Mutating a nanobody against a cupin domain

The starting design is a 118-residue nanobody that sits with its three CDR loops against strands, loops and a helical stretch of a Cupin type-2 domain-containing protein. All structures here are predicted, and each change in binding is a model's judgment of the interface, not a measurement.

Target sequence: METVELHPKGWGYEKWIVNTDEYCGKLLFFEEGKRCSWHYHKLKDETFYLQSGKMLLYYGDSDDLNLAKDRILEPGDKFHIYRGLRHQMVAVEPSELFEFSTQHFEDDSYRVIKGD

Starting nanobody: QVQLVESGGGLVRPGGSLRLSCAASGSIYRFLSMGWYRQAPGKQRELVARIYKNGVTKYADSVKGRFTISRDNAKNAVYLQMNSLKPEDTAVYYCNAEDLLDPDIEYWGQGTQVTVSS

This is the structural model for those sequences.
């Protein structure tokens, strides 16, 4: 029996379910009104799946958040975050978001604007 | 320096309506969201309604179906239409805005009194 790592964040927490050299799975919990950083990855390719709650996703190919497109995610929605895509999640309600990705590396997060 | 100025508060009978306005001194495109909070004497400040940059709204359960938040981007203003007012809606109502670029930065108005009584 293996223990899931729990990583506190200013916006909630992450549960690190699996991280191998072939794939990674995480559960991200966001408190109401909280947001992660506006950031991108150079190595990670990932898909978000919203399990519960309601989230506002900002995304774009430039560092300028004012130019970002947006998408509402409701339970059952998914969204592909390709390499280099800047993105930020904002929780309209308390939200559970699954991340399915390639391997996670700690130095692969390029934060342009900090989150909560 | 961003300033938020509320207006439209006052005294109203139960069942009545009021419309609150909040004018920002600059472009509201700089905000992730704008909203209304309220605080009654001896109680904690609570969220009433919030509207996000893309138009998504959030309401407290106690006001759903009675209150409507909206905004006018050209006028840099947000509004709260309050219908079917109850004595428990009596509070100081505050306009709030969250900065788009820095989550540590919030802006607050000075508040406007709403009193619902016979």
């Amino acid at each position: 029996m293996e223990t899931v790592e729990l990583h506190p964040k200013g916006w909630g927490y992450e549960k690190w379910i699996v991280n191998t050299d072939e794939y990674c799975g995480k559960l991200l919990f966001f408190e109401e009104g909280k947001r992660c950083s506006w950031h991108y990855h150079k190595l990670k390719d990932e898909t978000f799946y919203l399990q519960s709650g309601k989230m506002l996703l900002y995304y774009g190919d430039s560092d300028d958040l004012n130019l970002a497109k947006d998408r509402i995610l409701e339970p059952g929605d998914k969204f592909h975050i390709y390499r280099g895509l800047r993105h930020q999640m904002v929780a309209v309600e308390p939200s559970e978001l699954f991340e399915f990705s390639t391997q996670h590396f700690e130095d692969d997060s390029y934060r342009v604007i900090k989150g909560d | 320096q961003v300033q938020l100025v509320e207006s439209g508060g006052g005294l109203v009978r139960p069942g009545g309506s009021l419309r609150l306005s909040c004018a920002a001194s600059g472009s509201i495109y700089r905000f992730l969201s704008m909203g209304w909070y309220r605080q009654a004497p001896g109680k904690q400040r609570e969220l009433v309604a919030r509207i996000y940059k893309n138009g998504v709204t959030k309401y407290a359960d106690s006001v759903k179906g009675r209150f409507t938040i909206s905004r006018d981007n050209a006028k840099n203003a947000v509004y709260l239409q309050m219908n079917s007012l109850k004595p428990e809606d009596t509070a100081v109502y505050y306009c709030n805005a969250e900065d788009l670029l820095d989550p540590d930065i919030e802006y607050w108005g000075q508040g406007t009194q709403v009193t619902v009584s016979s």

Residues are numbered sequentially along each chain, not by an antibody scheme. In CDR1, the binder's Leu32 rests against target Arg35, Tyr58 and Val90. In CDR2, Tyr52, Asn54, Val56 and Lys58 cover target Leu56, Asp70, Ile72 and Val92, with Asn54 hydrogen bonding to Asp70 and Lys58 forming a salt bridge to target Glu32.

In CDR3, Asp99 and Leu100 make backbone hydrogen bonds to target Arg35, while Leu100 and Leu101 lean on target Leu65. The binder's Pro103 lies against target Arg35 and Lys114 through Asp116, and its Asp104 pairs with Lys114. All mutations are in the binder, and each variant is built from and compared with the running best, initially this design.

Q: What happens with Tyr52 to Met in CDR2 and Asp99 to Ser in CDR3?

A: Computed binding goes down sharply, so the starting design stays. Tyr52 had covered target Leu56 and Val92, and Asp99 had a backbone hydrogen bond to target Arg35. The model cannot place the variant with confidence. Flexible methionine may be a poor substitute for a flat ring on those strands, but either mutation could be responsible.

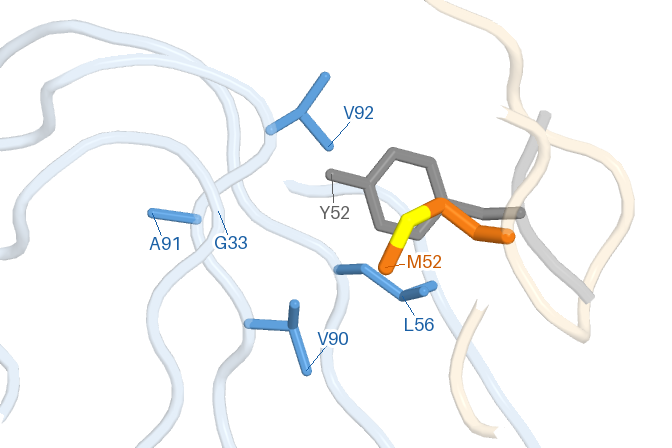
Tyr52 to Met near target Leu56, Val90 and Val92, with the old side chain gray, the new one orange and target residues blue. Throughout, dashed lines are the polar contacts of just the one model drawn; the discussion ignores those that don't recur across predictions.

Q: What does Leu101 to Tyr do in CDR3?

A: The variant is more likely to bind, by the model, and becomes the running best. Leucine touched target Leu65, whereas tyrosine lies against target Ile113 and hydrogen bonds to Asn66. This mutation acts alone, and the longer aromatic side chain probably helps by reaching new surface at a site with both polar and nonpolar groups.

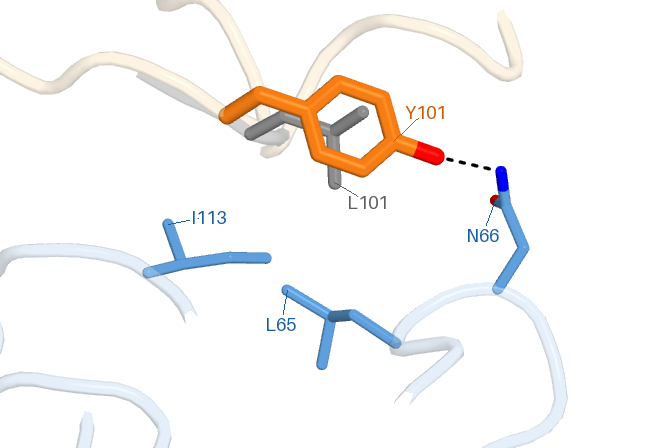
Leu101 to Tyr beside target Leu65, Asn66 and Ile113.

Q: How do Leu32 to Phe and Ser33 to Ala fare in CDR1?

A: Computed binding goes up, and both are carried forward. Phe32 keeps the leucine's contacts with target Arg35 and Val90 but gives up target Tyr58, which now makes a backbone hydrogen bond with the binder's Asn54. Binder position 33 has no lasting contact before or after. An aromatic face may suit the neighboring arginine and valine, though the two mutations share the credit.

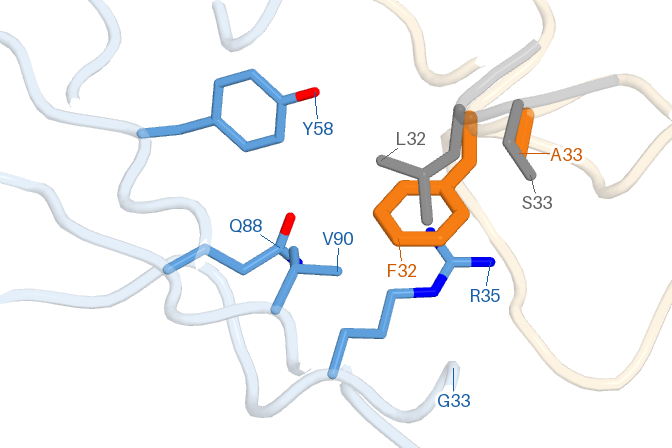
Leu32 to Phe and Ser33 to Ala, with target Arg35, Tyr58 and Val90.

Q: What follows from Glu98 to Leu, Leu100 to Pro and Tyr101 to Ser, all in CDR3?

A: By the model, this variant is far less likely to bind, and it is dropped. Glu98 had no regular partner, but Leu100 met target Arg35 and Leu65, and Tyr101 reached target Asn66 and Ile113. No reliable pose emerges. Proline restricts the backbone and lacks an amide hydrogen, while serine is much shorter than tyrosine, so several causes are plausible.

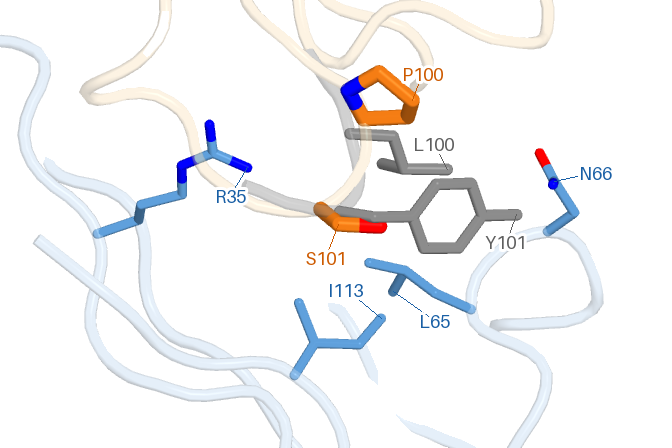
Leu100 to Pro and Tyr101 to Ser, overlaid on the earlier pose near target Arg35, Leu65, Asn66 and Ile113.

Q: What about Val56 to Thr with Lys58 to Ser in CDR2?

A: Up goes computed binding, making this the running best. Thr56 keeps valine's contact with target Ile72 but loses target Leu56. The binder's Lys58, which by this stage only rests on target Val92, becomes a serine that just grazes it. These thinner contacts do not explain the gain.

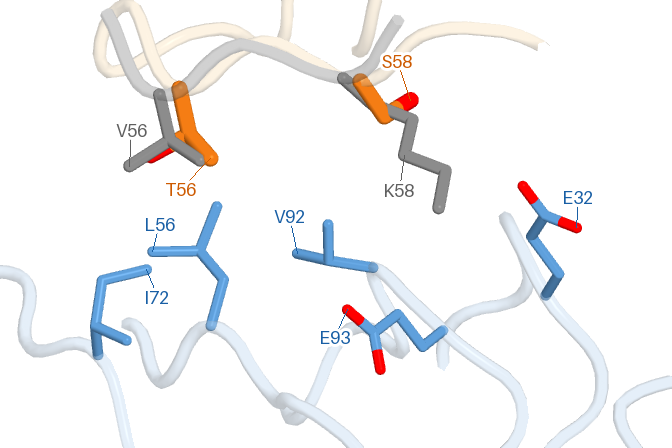
Val56 to Thr and Lys58 to Ser near target Glu32, Leu56, Ile72 and Val92.

Q: What is the effect of Arg30 to Ser in CDR1?

A: Computed binding holds about level, and the running best keeps its arginine. Neither side chain makes lasting contact with the target, which probably explains why size and charge matter little here.

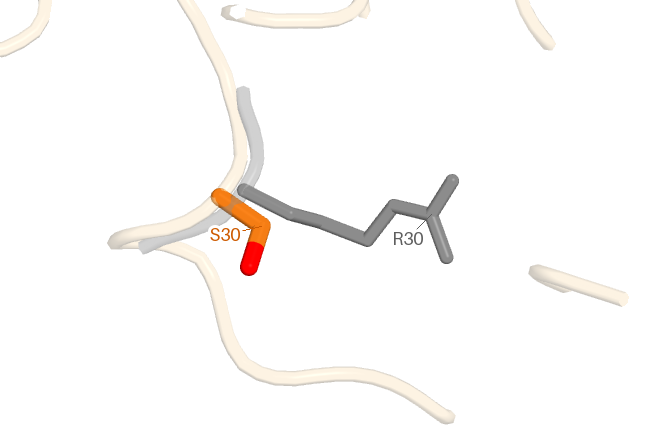
Arg30 to Ser, with no target residue close enough to draw.

Q: How does the design respond to Tyr29 to Leu in CDR1 and Tyr52 to Asp in CDR2?

A: It becomes much less likely to bind, by the model, and neither mutation is kept. Tyr29 only brushed target Asn66, whereas Tyr52 spanned target Leu56, Val90 and Val92. The variant's placement is uncertain. The aspartate is the likelier cause, since it would put a charge against a hydrophobic patch.

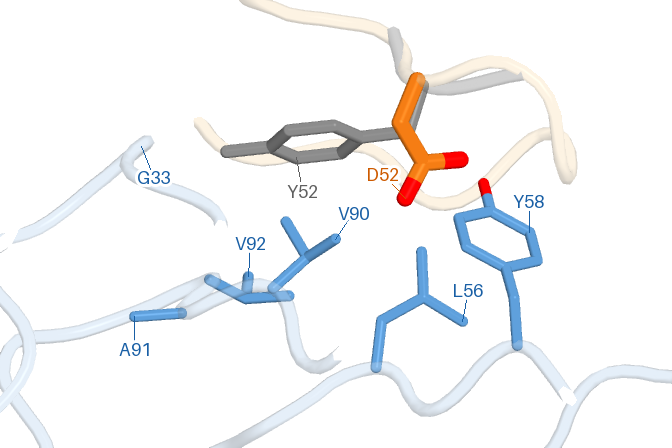
Tyr52 to Asp, overlaid on the earlier pose near target Leu56, Val90 and Val92.

Q: And Phe32 to Gln in CDR1 with Tyr52 to Leu in CDR2?

A: There is a steep fall in computed binding, so the running best stands. Phe32 had lain on target Arg35 and Val90, and Tyr52 on target Leu56, Val90 and Val92. With both rings gone, the model settles on no convincing arrangement. Leucine is still hydrophobic, so shape may matter at position 52, but the polar glutamine could also account for the fall.

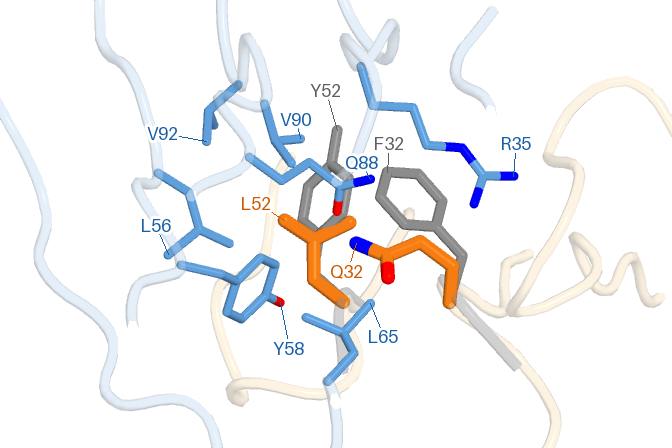
Tyr52 to Leu and Phe32 to Gln, overlaid on the earlier pose near target Arg35, Leu56, Val90 and Val92.

Q: What comes of Phe32 to Leu in CDR1, plus Lys53 to Arg and Ser58 to Ala in CDR2?

A: Computed binding goes down a long way, and the set is discarded. Leu32 touches target Tyr58 again, along with Arg35 and Val90. Arg53 hydrogen bonds to target Asn66, where lysine had rested, and Ala58 skims target Val92 as serine did. Elsewhere, the binder's Asn54 loses its hold on target Tyr58, and its Tyr101 loses the bond to Asn66. Conservative swaps may thus unsettle their neighbors, though no single one can be blamed.

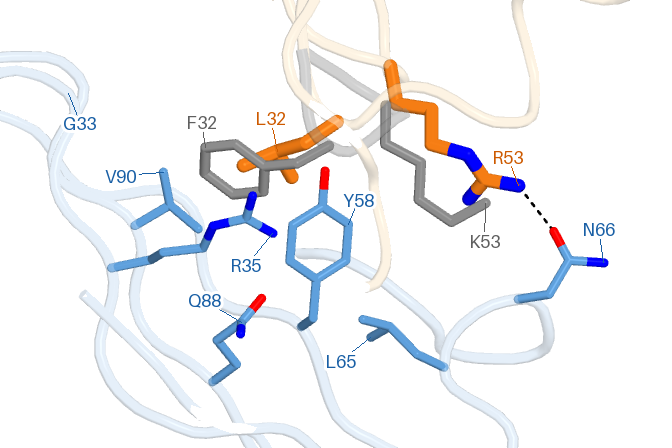
Phe32 to Leu and Lys53 to Arg near target Arg35, Tyr58, Asn66 and Val90.

Q: What if Phe32 to Leu comes with Asn54 to Leu in CDR2?

A: The model finds binding far less likely, and the running best is unchanged. Leu32 again adds target Tyr58 to its contacts. Leu54 still touches target Tyr58 and Asp70, but loses asparagine's hydrogen bonds to both and its contact with target Leu56. A nonpolar side chain beside a carboxylate is probably costly, although losing the ring at binder position 32 may contribute.

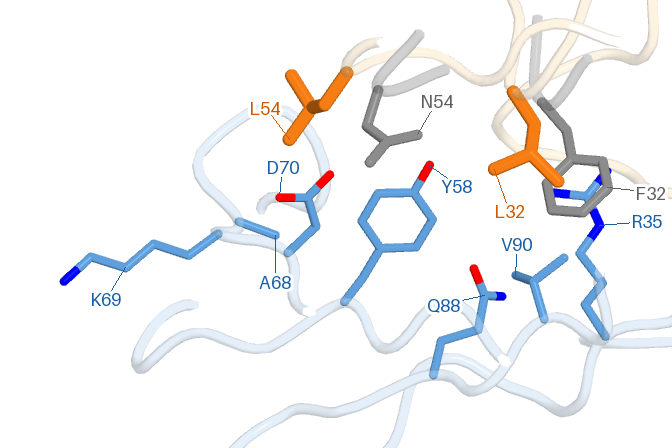
Asn54 to Leu and Phe32 to Leu near target Arg35, Tyr58, Asp70 and Val90.

Q: What does Leu100 to Asp do on its own in CDR3?

A: It sends computed binding down sharply and is not kept. Leu100 had a backbone hydrogen bond to target Arg35 and nestled against target Leu65, while the variant has no dependable pose. An acid near arginine might look attractive, but it is the backbone that makes that bond. The side chain faces a leucine and apparently needs to be nonpolar.

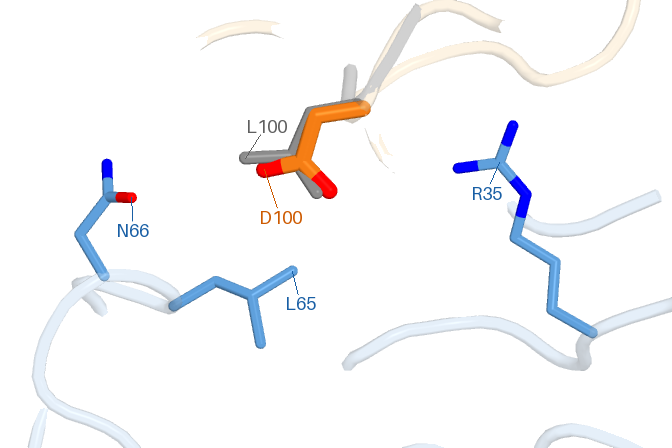
Leu100 to Asp, overlaid on the earlier pose near target Arg35, Leu65 and Asn66.

Q: How do Tyr29 to Gln in CDR1 and Tyr52 to Ile and Asn54 to Leu in CDR2 work together?

A: The variant is much less likely to bind, by the model, and is set aside. Tyr29 had only a glancing contact with target Asn66, but Tyr52 covered the hydrophobic patch and Asn54 bonded to target Tyr58 and Asp70. The model is unsure where the variant sits, plausibly because two close CDR2 contacts change at once.

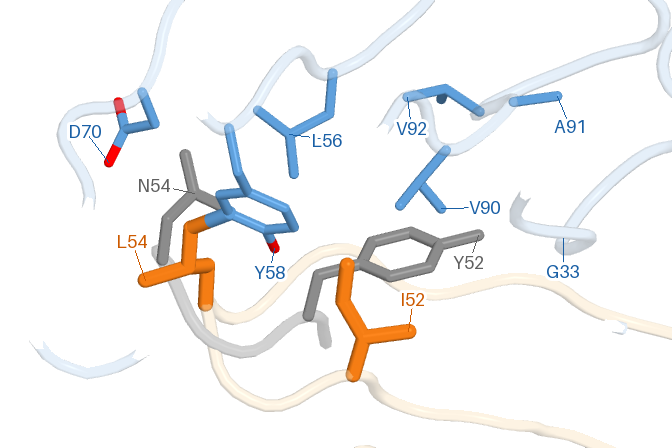
Asn54 to Leu and Tyr52 to Ile near target Leu56, Tyr58, Asp70 and Val92.

Q: What happens with Tyr29 to Ala and Arg30 to Ser in CDR1, plus Ser58 to Phe in CDR2?

A: Computed binding goes up, and all three enter the running best. Phe58 spreads over target Glu32, Val92 and Glu93, where serine hardly reached Val92. Ala29 gives up a faint touch on target Asn66, and Ser30 picks one up. The binder's Arg50 gains a salt bridge to target Glu32, and its Leu100 now meets Asn66.

The added aromatic surface is the likeliest source of the gain, though it is not tested alone. The binder's Asn54 lets go of target Tyr58 and its Tyr101 loses the bond to target Asn66, so neither interaction seems essential.

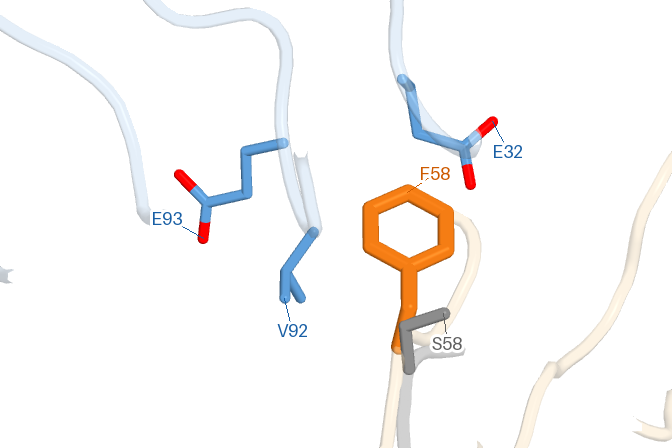
Ser58 to Phe beside target Glu32, Val92 and Glu93.

Q: What about Tyr52 to Glu, Lys53 to Thr and Asn54 to Ala in CDR2?

A: A large drop in computed binding leaves the running best in place. The original residues covered target Leu56, Val90 and Val92 and hydrogen bonded to target Asn66 and Asp70. No trustworthy pose is found for their replacements. Charging the hydrophobic contact while shortening both polar side chains probably removes too much of this loop's grip.

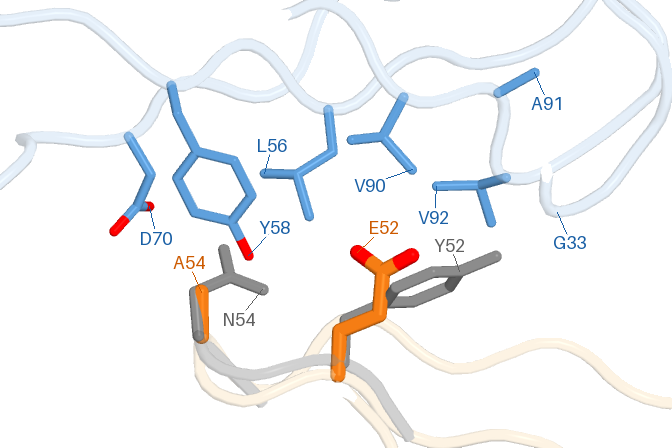
Tyr52 to Glu and Asn54 to Ala, overlaid on the earlier pose near target Leu56, Asp70, Val90 and Val92.

Q: How do Lys53 to Arg and Asn54 to Gly in CDR2 fare with Pro103 to Val in CDR3?

A: Binding is far less likely, by the model, and none is carried forward. Arg53 keeps lysine's bond to target Asn66 and adds contact with target Tyr58. Gly54 loses the bond to target Asp70 and the contact with Leu56. Val103 keeps proline's partners except target Asp116. The binder's Tyr101 regains its bond to Asn66, while its Leu100 slips off that residue. The missing Asp70 bond and a looser CDR3 are both possible causes.

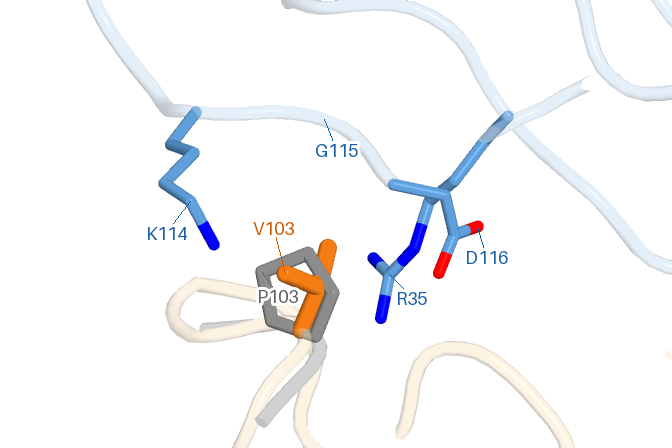
Pro103 to Val beside target Arg35, Lys114, Gly115 and Asp116.

Q: What follows from Arg50 to Ser in CDR2 and Leu100 to Glu in CDR3?

A: Computed binding goes down heavily, and the running best stays. Arg50 had paired with target Glu32, and Leu100 had met target Arg35, Leu65 and Asn66. The new pose is too uncertain to read. Glutamate may clash with the same nonpolar setting as aspartate did, so the value of the salt bridge cannot be separated out.

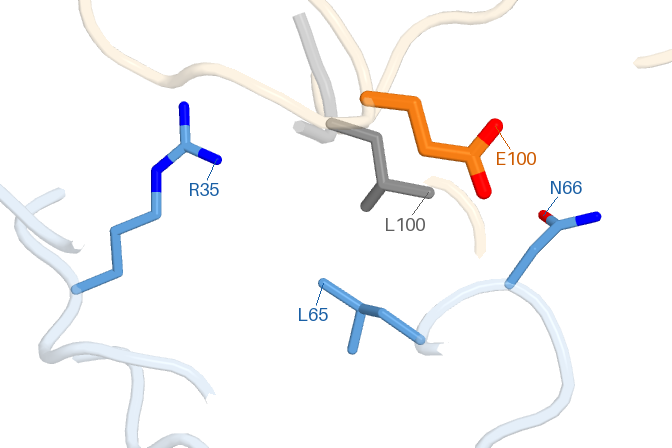
Leu100 to Glu, overlaid on the earlier pose near target Arg35, Leu65 and Asn66.

The overall best design carries Tyr29 to Ala, Arg30 to Ser, Leu32 to Phe, Ser33 to Ala, Val56 to Thr, Lys58 to Phe and Leu101 to Tyr. By the model, it is far more likely to bind than the start, and its interface is confidently predicted.

Final nanobody: QVQLVESGGGLVRPGGSLRLSCAASGSIASFFAMGWYRQAPGKQRELVARIYKNGTTFYADSVKGRFTISRDNAKNAVYLQMNSLKPEDTAVYYCNAEDLYDPDIEYWGQGTQVTVSS

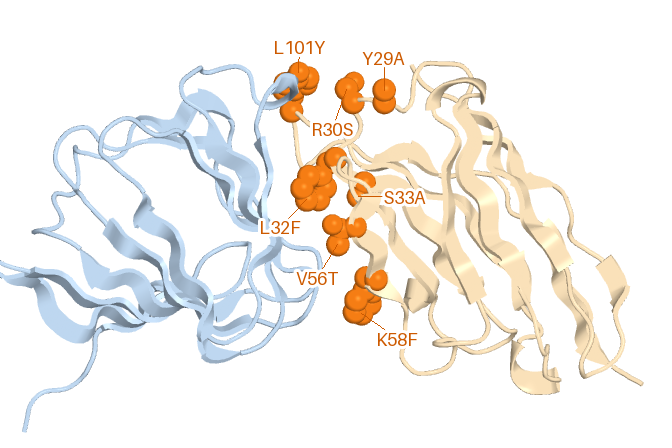
The whole final complex, with the target pale blue, the binder pale orange and side chains that differ from the start as orange spheres.

The predictions favor aromatic side chains at binder positions 32, 52 and 58, covering target Leu56, Val90 and Val92 and the neighboring Arg35 and Glu32. In CDR3 they favor a nonpolar Leu100 against target Leu65 and a Tyr101 that reaches target Ile113. Around these, the best design has polar partners for the target: Asn54 for Asp70, Lys53 for Asn66, Arg50 for Glu32, and Asp102 and Asp104 for Lys114. Its CDR3 backbone bonds to target Arg35, and its Pro103 lies along the loop from target Lys114 to Asp116.

Binder positions 29 and 30 appear to tolerate small side chains. The predictions argue against an acid at position 100, and against replacing Phe32, Tyr52 or Asn54, although those three are only ever replaced alongside other mutations.